# Editing a minibinder against a Halobacterium DUF7529 family protein

The target is a DUF7529 family protein from Halobacterium.

Target sequence: MPEEPAPGDDDPLPEEQADVQEREDRLDDMAANADEYKQSWKATLEDMHALAEQREAEGWDVLELVAGDTAPMGRDTNDDDGEFGLSYVVGAEDAEAFREVVEAGEFPVYDVYRQTQMGHVFIVTELRDPGTEQVVFIAGAYVQRDEKMCAYTAREEGEMYTHVRKLDGTKLAVVRHDATRSSSRTPTGCPTSPRAGSATRRRPESAARRAESVS

Starting minibinder: SEDLSALMFMLSIGHRQDPEVAAALVRRYRGEFSGEDRKELAEFVRFLASKNPKFRELVRDFLEEFQ

Folding the sequences together gives this model.
């Protein structure tokens, strides 16, 4: 550790103790990047719509949700009995539609489509129930660094969960998945099939794993 | 609207990492929305404020406007 000549601290405090100028610089940087963030989000929503159209053409009943907030949840930071994974918060209209769909199905099949840009993950989660021929897509985005513990735990446990909530915190559903590495596609075309080792491993022997609904 | 969705996305990612910048975004763009879009923004800001007390203090005046 050759850094001892420096003040030798972990320095979160001074973050350059964000003096006024540094704070104003960060604001200018975020504002300057706002168009890029908006474009990446728009591309994510367009990709979700294209996936939904494809599933409709294949005969599925499709619901699209747009999360206002997406958060990776680690085992040590949640109070859901270790149900780590991604938590999506949706608005009231989407919540009502989702409640009806999740009440009717179990959604055992899980895929994700993700892209990392500007240190953020833009994601579309696909939940399918072949028994009812229903598909739910959820678009979200979160800071890439925040997924570290959740991704590590999912690889260790071989499972993870998708949580859907309302803005008031009401839990709408918790759906269990066999955890795999996500695979991603660029938003310039229809997403390709996920690669081997992604969440698309459809486990023939795993009928005991079922989607859970929390209302 | 797409503009509202984009702002909400930026607030979602920013309110924890830099609540002062997130609050400044609220102040900068709140005049661009009216009617139902403005109500939706207020509900979302209230949700984020419930998760981060520092952000809540910084947006208190905005939230009181919708009481």
């Amino acid at each position: 550790m050759p850094e001892e000549p420096a003040p030798g601290d972990d320095d979160p405090l001074p973050e350059e103790q964000a003096d006024v100028q540094e704070r104003e610089d960060r604001l200018d940087d975020m504002a300057a990047n706002a168009d890029e963030y908006k474009q990446s989000w728009k591309a994510t929503l367009e990709d979700m719509h294209a996936l939904a159209e494809q599933r409709e053409a294949e005969g599925w009943d499709v619901l699209e949700l747009v999360a206002g907030d997406t958060a990776p949840m680690g085992r040590d930071t949640n109070d859901d009995d270790g149900e780590f994974g991604l938590s999506y918060v949706v608005g009231a209209e989407d919540a009502e539609a989702f409640r009806e769909v999740v009440e009717a199905g179990e959604f055992p099949v899980y895929d994700v489509y993700r892209q990392t840009q500007m240190g953020h993950v833009f994601i579309v989660t696909e939940l399918r129930d072949p028994g009812t021929e229903q598909v739910v897509f959820i678009a979200g985005a979160y800071v890439q660094r925040d997924e570290k513990m959740c991704a590590y735990t999912a690889r260790e446990e071989g499972e993870m969960y998708t949580h859907v909530r309302k803005l008031d915190g009401t839990k709408l559903a918790v759906v269990r998945h066999d955890a795999t590495r996500s695979s991603s596609r660029t938003p310039t075309g229809c997403p390709t099939s996920p690669r081997a080792g992604s969440a698309t491993r459809r486990r023939p022997e795993s009928a005991a794993r079922r989607a859970e609904s929390v209302s | 609207s797409e503009d509202l969705s984009a702002l909400m996305f930026m607030l979602s990612i920013g309110h924890r990492q830099d609540p002062e910048v997130a609050a400044a975004l609220v102040r900068r763009y709140r005049g661009e929305f009216s009617g139902e879009d403005r109500k939706e923004l207020a509900e979302f800001v209230r949700f984020l404020a419930s998760k981060n007390p520092k952000f809540r203090e910084l947006v208190r005046d905005f939230l009181e406007e919708f009481q």

Every structure and outcome described here is a computer prediction, not a measurement.

## The loop after helix 1 and the helices around it

The first trial makes the binder edits Gln17→Asp and Ser50→Arg, and predicted affinity increases. In the loop, Gln17 only grazes the target's Val143, whereas Asp17 forms a salt bridge with the target's Arg145. On helix 3, Ser50 has no stable partner, but the longer Arg50 hydrogen-bonds to the backbone of the target's Leu167. Either new contact could explain the gain, and both edits enter the incumbent, the best design so far.

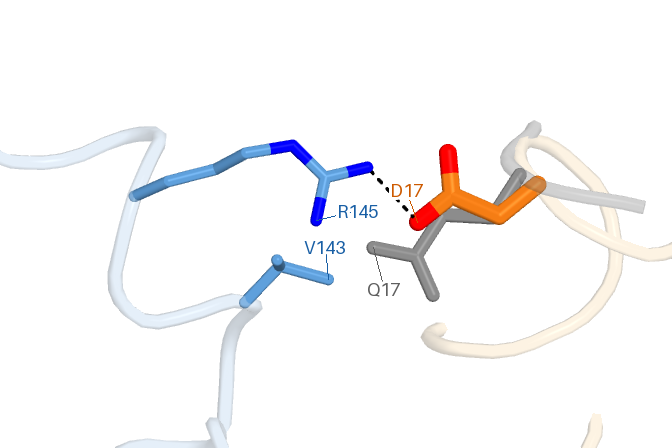
Gln17→Asp beside the target's Val143 and Arg145, with the old side chain gray, the new one orange and target residues blue. Throughout, dashed lines are the polar contacts of just the one model drawn; the text goes by what most predictions agree on, which may be fewer bonds.

Val21→Tyr with Phe44→Tyr ranks far worse, so the incumbent stays. Val21, on helix 2, rests against the target's Leu27 and Met30, while Phe44, on helix 3, lies over the target's Gly68, Asp69 and Leu167. The variant has no reliable modelled pose. Both edits add bulk and a hydroxyl, which these sites may not accommodate.

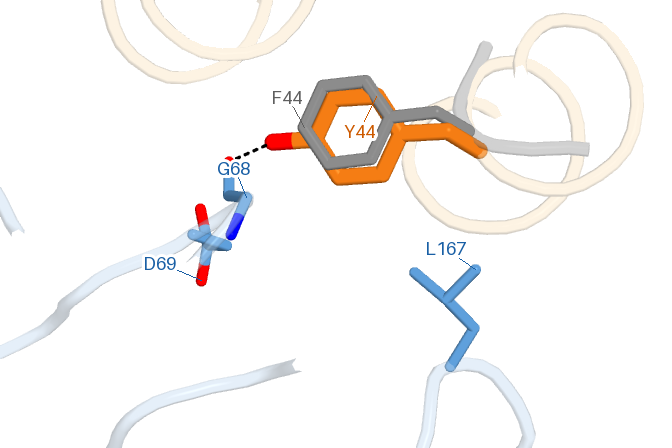
Phe44→Tyr near the target's Gly68, Asp69 and Leu167.

With Ala6→Glu and Asp18→His, the design is predicted to bind more tightly and becomes the incumbent. Ala6, on helix 1, packs against the target's Lys38, while Glu6 only brushes Lys38 and Trp41. In the loop, Asp18 gives up a salt bridge to the target's Arg26, and His18 lies against Met30 instead. The binder's Met10 also gains contact with Lys38. An exposed salt bridge can be worth little because water competes for both charges, which may make this exchange affordable.

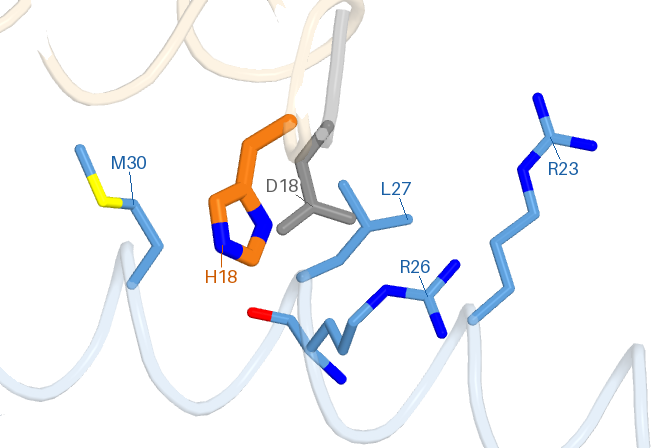
Asp18→His among the target's Arg23, Arg26, Leu27 and Met30.

## Helices 1 and 3 against the target's strands

Met10→Trp and Ser12→Arg, both on helix 1, rank far worse and are dropped. Met10 fits against the target's helical Ala34, Tyr37 and Lys38, and Ser12 hydrogen-bonds to Asp69 on a target strand. The model cannot place this variant confidently. Arginine would complement the charge of Asp69, but both replacements are much larger, so crowding is a plausible cause.

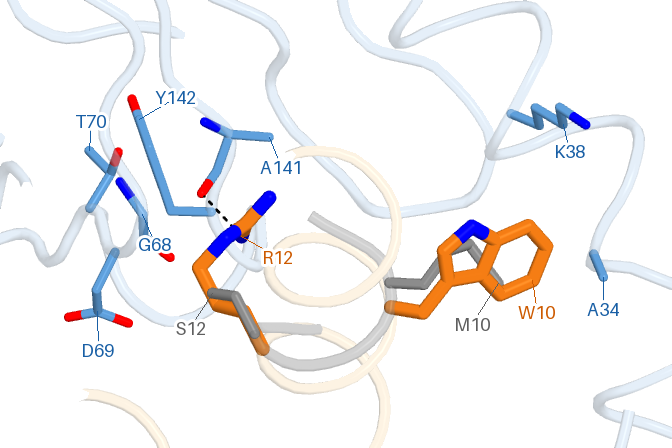
Ser12→Arg and Met10→Trp, with target residues including Ala34, Lys38, Asp69 and Thr70.

Predicted affinity decreases sharply with Met8→Glu and Phe44→Tyr, and neither is kept. Position 8 skims the target's Gly68 before and after. Tyr44 gains a hydrogen bond to the Gly68 backbone but loses the packing of Phe44 against the target's Asp69, and the binder's Ser12 stops packing there too. The new bond may come at the expense of a close fit, while Glu8 brings a negative charge to a region that is already acidic.

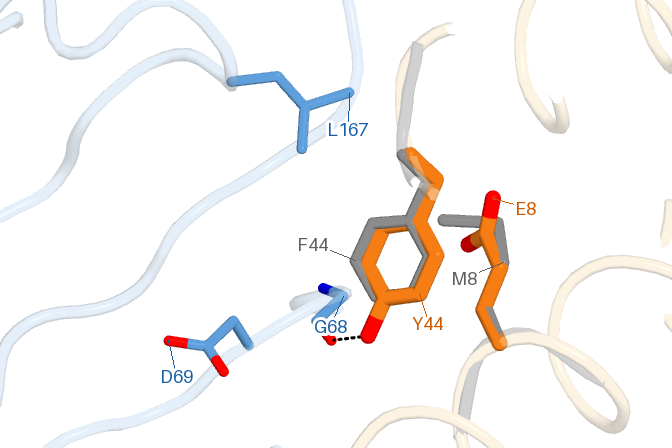
Phe44→Tyr and Met8→Glu near the target's Gly68, Asp69 and Leu167.

The pair Ser12→Val and Glu20→Tyr is predicted to bind far worse, leaving the incumbent in place. No dependable pose emerges. Valine is branched and cannot donate the hydrogen bond that Ser12 makes to the target's Asp69, whereas Glu20, on helix 2, has only slight contact with the target's Leu27 to lose. Together with the arginine variant, this suggests that position 12 needs to be small and polar, though neither edit is tested alone.

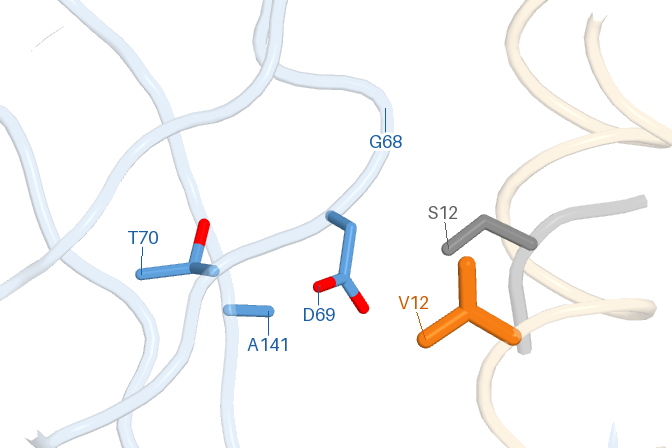
Ser12→Val beside the target's Gly68, Asp69, Thr70 and Ala141.

Asp17→Gly with Phe44→Tyr also ranks far worse and is discarded, again without a trustworthy pose. Glycine removes the side chain that pairs with the target's Arg145 and makes the loop more flexible. However, Tyr44 has now accompanied large losses with different partners, so the drop cannot be pinned on Gly17.

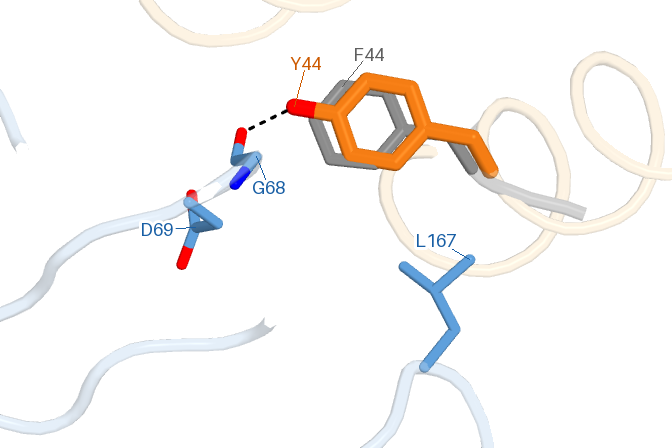
Phe44→Tyr with the target's Gly68, Asp69 and Leu167.

Met8→Phe and Glu43→Ile give a design that is predicted to bind better, and it takes over as the incumbent. Where Met8 hardly reaches the target's Gly68, Phe8 packs against Gly68 and Leu167. Ile43 turns a glancing contact with the target's Leu167 into packing against Leu167 and Asp168. The binder's Glu40 also settles against Leu167 and hydrogen-bonds to the backbone of the target's Ala92, although Phe47 and Arg50 lose their Leu167 contacts. Covering this leucine with nonpolar side chains from both helices probably drives the gain.

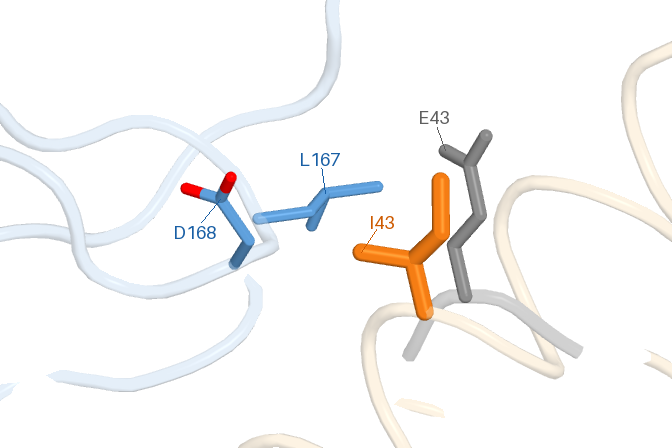
Glu43→Ile next to the target's Leu167 and Asp168.

## The Tyr37 and Leu167 patches

Ile13→Met with Ile43→Ala is predicted to bind far more weakly and is set aside. Ile13 packs against the target's Tyr37 and His120. Met13 keeps His120 but trades Tyr37 for Ala141 and Tyr142. The short Ala43 still touches the target's Leu167 but no longer Asp168, and the binder's Phe8 and Glu40 both lose Leu167. This suggests that the bulk of Ile43 supports its neighbours' packing.

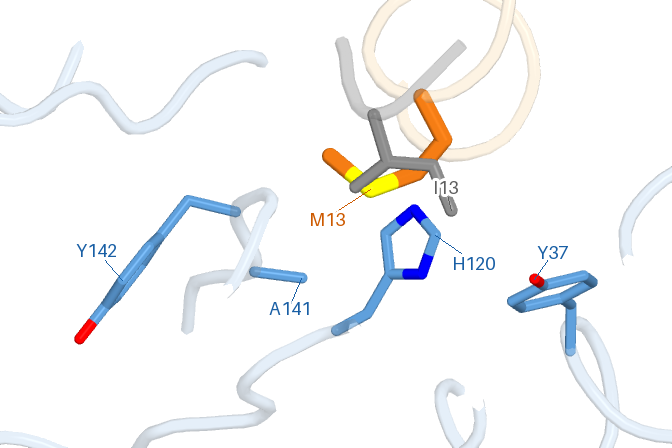
Ile13→Met among the target's Tyr37, His120, Ala141 and Tyr142.

Pairing Ile13→Met with His18→Leu ranks worse, and the incumbent holds. Met13 shifts as before, and the binder's Met10 also loses the target's Tyr37. Leu18 extends the contact of His18 with the target's Met30 to Arg26 and Leu27, so touching more residues does not ensure a better result. Both Met13 variants give up Tyr37, which hints that the branched isoleucine fits that ring better.

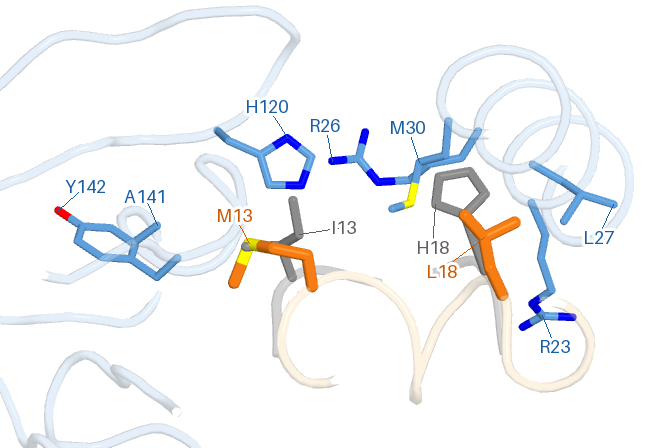
Ile13→Met and His18→Leu, with target residues including Leu27, Met30, His120 and Tyr142.

Predicted affinity decreases with Glu6→Asn and Phe9→Leu, so neither is carried forward. Phe9 sits among the target's Tyr37, Trp41, Phe122 and Ala141. Leu9 keeps the aromatic neighbours but falls short of Ala141. Asn6 only grazes the target's Lys38, against which Glu6 packs in the incumbent, and the binder's Met10 loses Lys38 too. A less well filled pocket and a looser hold on the lysine could both contribute.

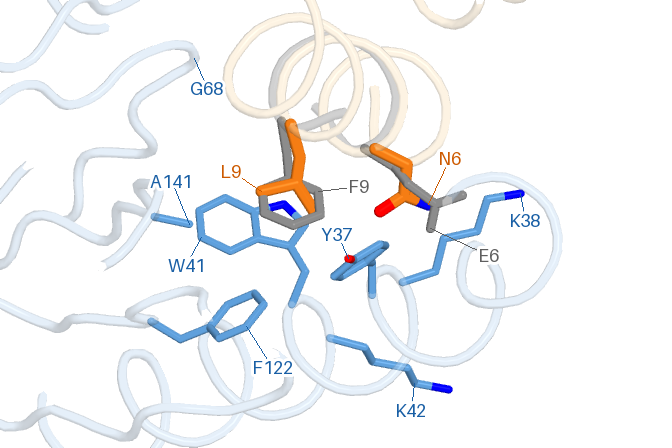
Phe9→Leu and Glu6→Asn, with target residues including Tyr37, Lys38, Trp41, Phe122 and Ala141.

The design with Met10→Leu and Phe44→Leu is predicted to bind worse and is not retained. Leu10 keeps the target's Lys38 but loses Ala34 and Tyr37. Phe44 spans the target's Gly68, Asp69, Val89 and Leu167 in the incumbent, and Leu44 holds only Leu167. The binder's Leu48 picks up Asp69, but Phe47 and Arg50 lose the target's Asp168. Leucine preserves hydrophobicity, yet seems to lack the reach of methionine and the flat face of phenylalanine.

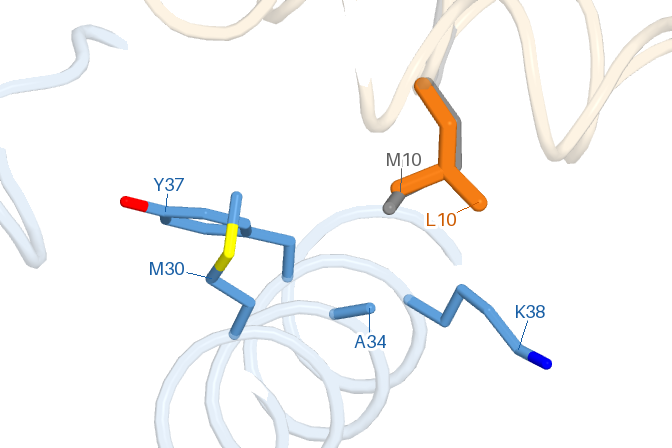
Met10→Leu beside the target's Met30, Ala34, Tyr37 and Lys38.

Ile43→Glu and Lys51→Gln rank far worse, and the incumbent is unchanged. Glu43 retains only a faint contact with the target's Leu167 and puts a negative charge near Asp168, while the binder's Phe8 again loses Leu167. Neutral Gln51 cannot keep the salt bridge between Lys51 and the target's Asp69. Farther away, the binder's Arg16 loses its salt bridge to the target's Asp146. Weaker packing and poorer charge matching probably combine here.

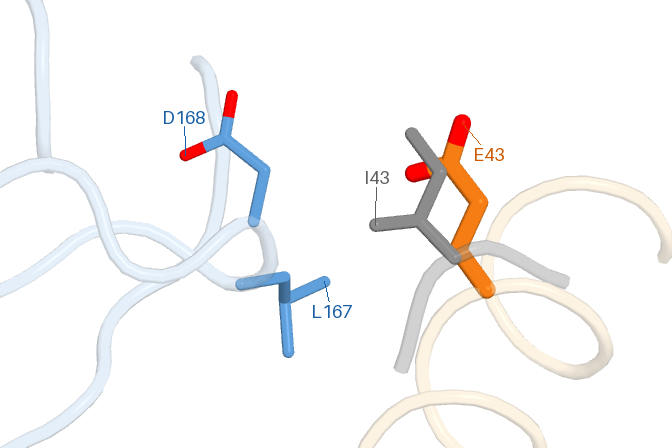
Ile43→Glu beside the target's Leu167 and Asp168.

With Phe9→His and Glu20→Gln, the binder is predicted to bind more weakly, and both edits are dropped. His9 stays against the target's Trp41 and Phe122 but loses Tyr37 and Ala141. In the incumbent, Glu20 forms a salt bridge with the target's Arg23 and packs against Leu27, whereas Gln20 makes no lasting contact. Histidine, like leucine, may be too small for the Phe9 pocket, though the lost charge could matter as well.

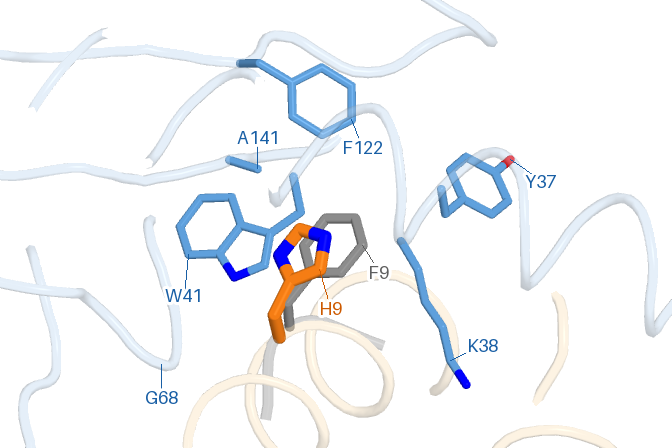
Phe9→His, with target residues including Tyr37, Trp41, Phe122 and Ala141.

## The face of helix 3

Phe47→Tyr with Arg50→Lys ranks about the same, so the incumbent is kept. Tyr47 preserves the packing of Phe47 against the target's Asp69, Val89, Asp168 and Gly169, and adds a hydrogen bond to Asp69. Lys50 loses the hydrogen bond that Arg50 now makes to the Asp168 backbone. The effects may cancel, or both may be small.

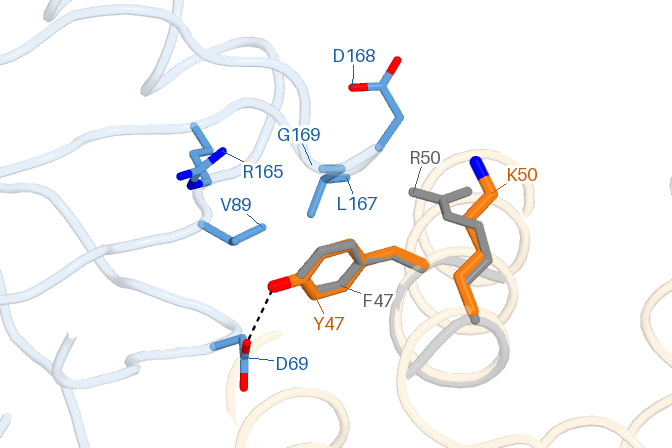
Phe47→Tyr and Arg50→Lys, with target residues including Asp69, Val89, Asp168 and Gly169.

Phe8→Trp and Phe44→Tyr are predicted to bind far worse and are discarded. Trp8 keeps the target's Gly68 but exchanges Leu167 for Gly91. Tyr44 again hydrogen-bonds to the Gly68 backbone while losing the target's Asp69 and Val89, and the binder's Ser12 loses its hold on Asp69. Unlike position 47, this site seems unable to take a hydroxyl without disturbing its neighbours.

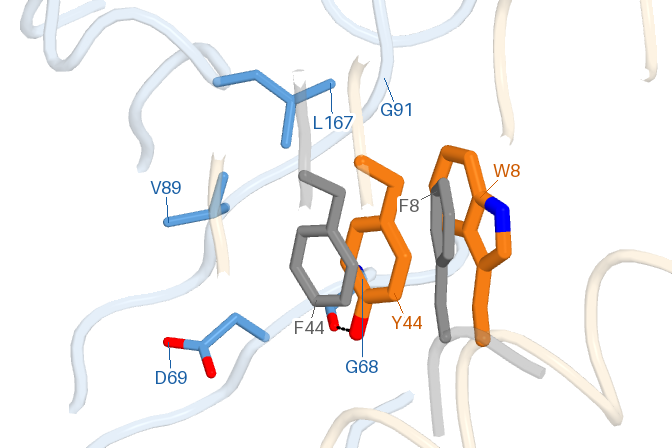
Phe44→Tyr and Phe8→Trp near the target's Gly68, Asp69, Val89, Gly91 and Leu167.

Predicted affinity decreases steeply with Glu40→Tyr and Phe44→Leu, and the incumbent stands. Tyr40 still touches the target's Leu167 but lacks the hydrogen bond from the Ala92 backbone to Glu40. Leu44 again contacts only Leu167. The binder's Ser5 loses its hydrogen bond to the target's Trp41, and Ile43 and Phe47 leave Asp168, suggesting that the disturbance spreads across both helices.

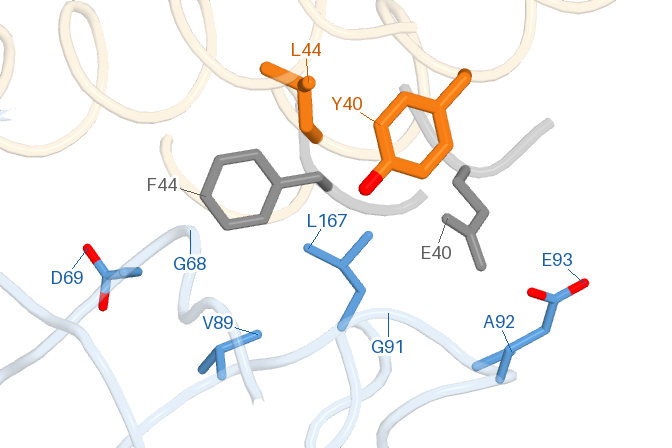
Phe44→Leu and Glu40→Tyr, with target residues including Gly68, Val89, Ala92 and Leu167.

## What this target wants from a binder

The best design carries Ala6→Glu, Met8→Phe, Gln17→Asp, Asp18→His, Glu43→Ile and Ser50→Arg. It ranks far better than the start, and its interface is predicted with confidence.

Best design: SEDLSELFFMLSIGHRDHPEVAAALVRRYRGEFSGEDRKELAIFVRFLARKNPKFRELVRDFLEEFQ

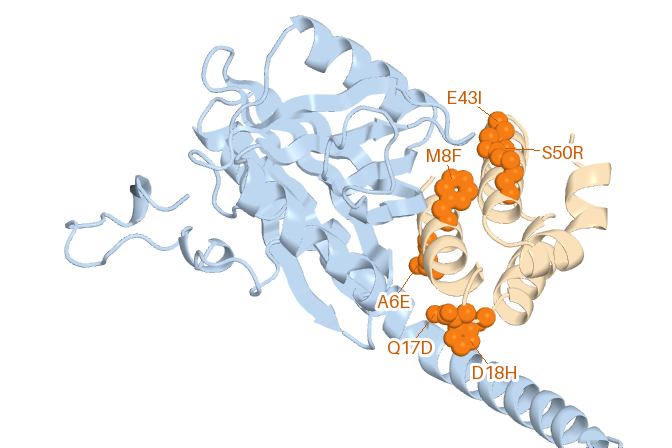
The final complex, with the target pale blue, the binder pale orange and side chains that differ from the start as orange spheres.

Because the edits come in pairs, each position's preference is an inference. On binder helix 1, the predictions favor Phe9 in the target's aromatic pocket, the long Met10 and branched Ile13 against the target's Tyr37, and the small, polar Ser12 at its Asp69. Around the target's Leu167 and the neighbouring strands, they favor nonpolar bulk from Phe8, Ile43 and Phe44, with either phenylalanine or tyrosine at position 47.

At the edges, the predictions favor matched charges: binder Asp17 with target Arg145, binder Glu20 with target Arg23, and binder Lys51 with target Asp69. They disfavor smaller side chains at binder positions 9 and 43, larger ones at 12, and acidic ones at 8 and 43. Most consistently, they disfavor replacing Phe44, since every design with tyrosine or leucine there ranks worse, even when it gains a hydrogen bond.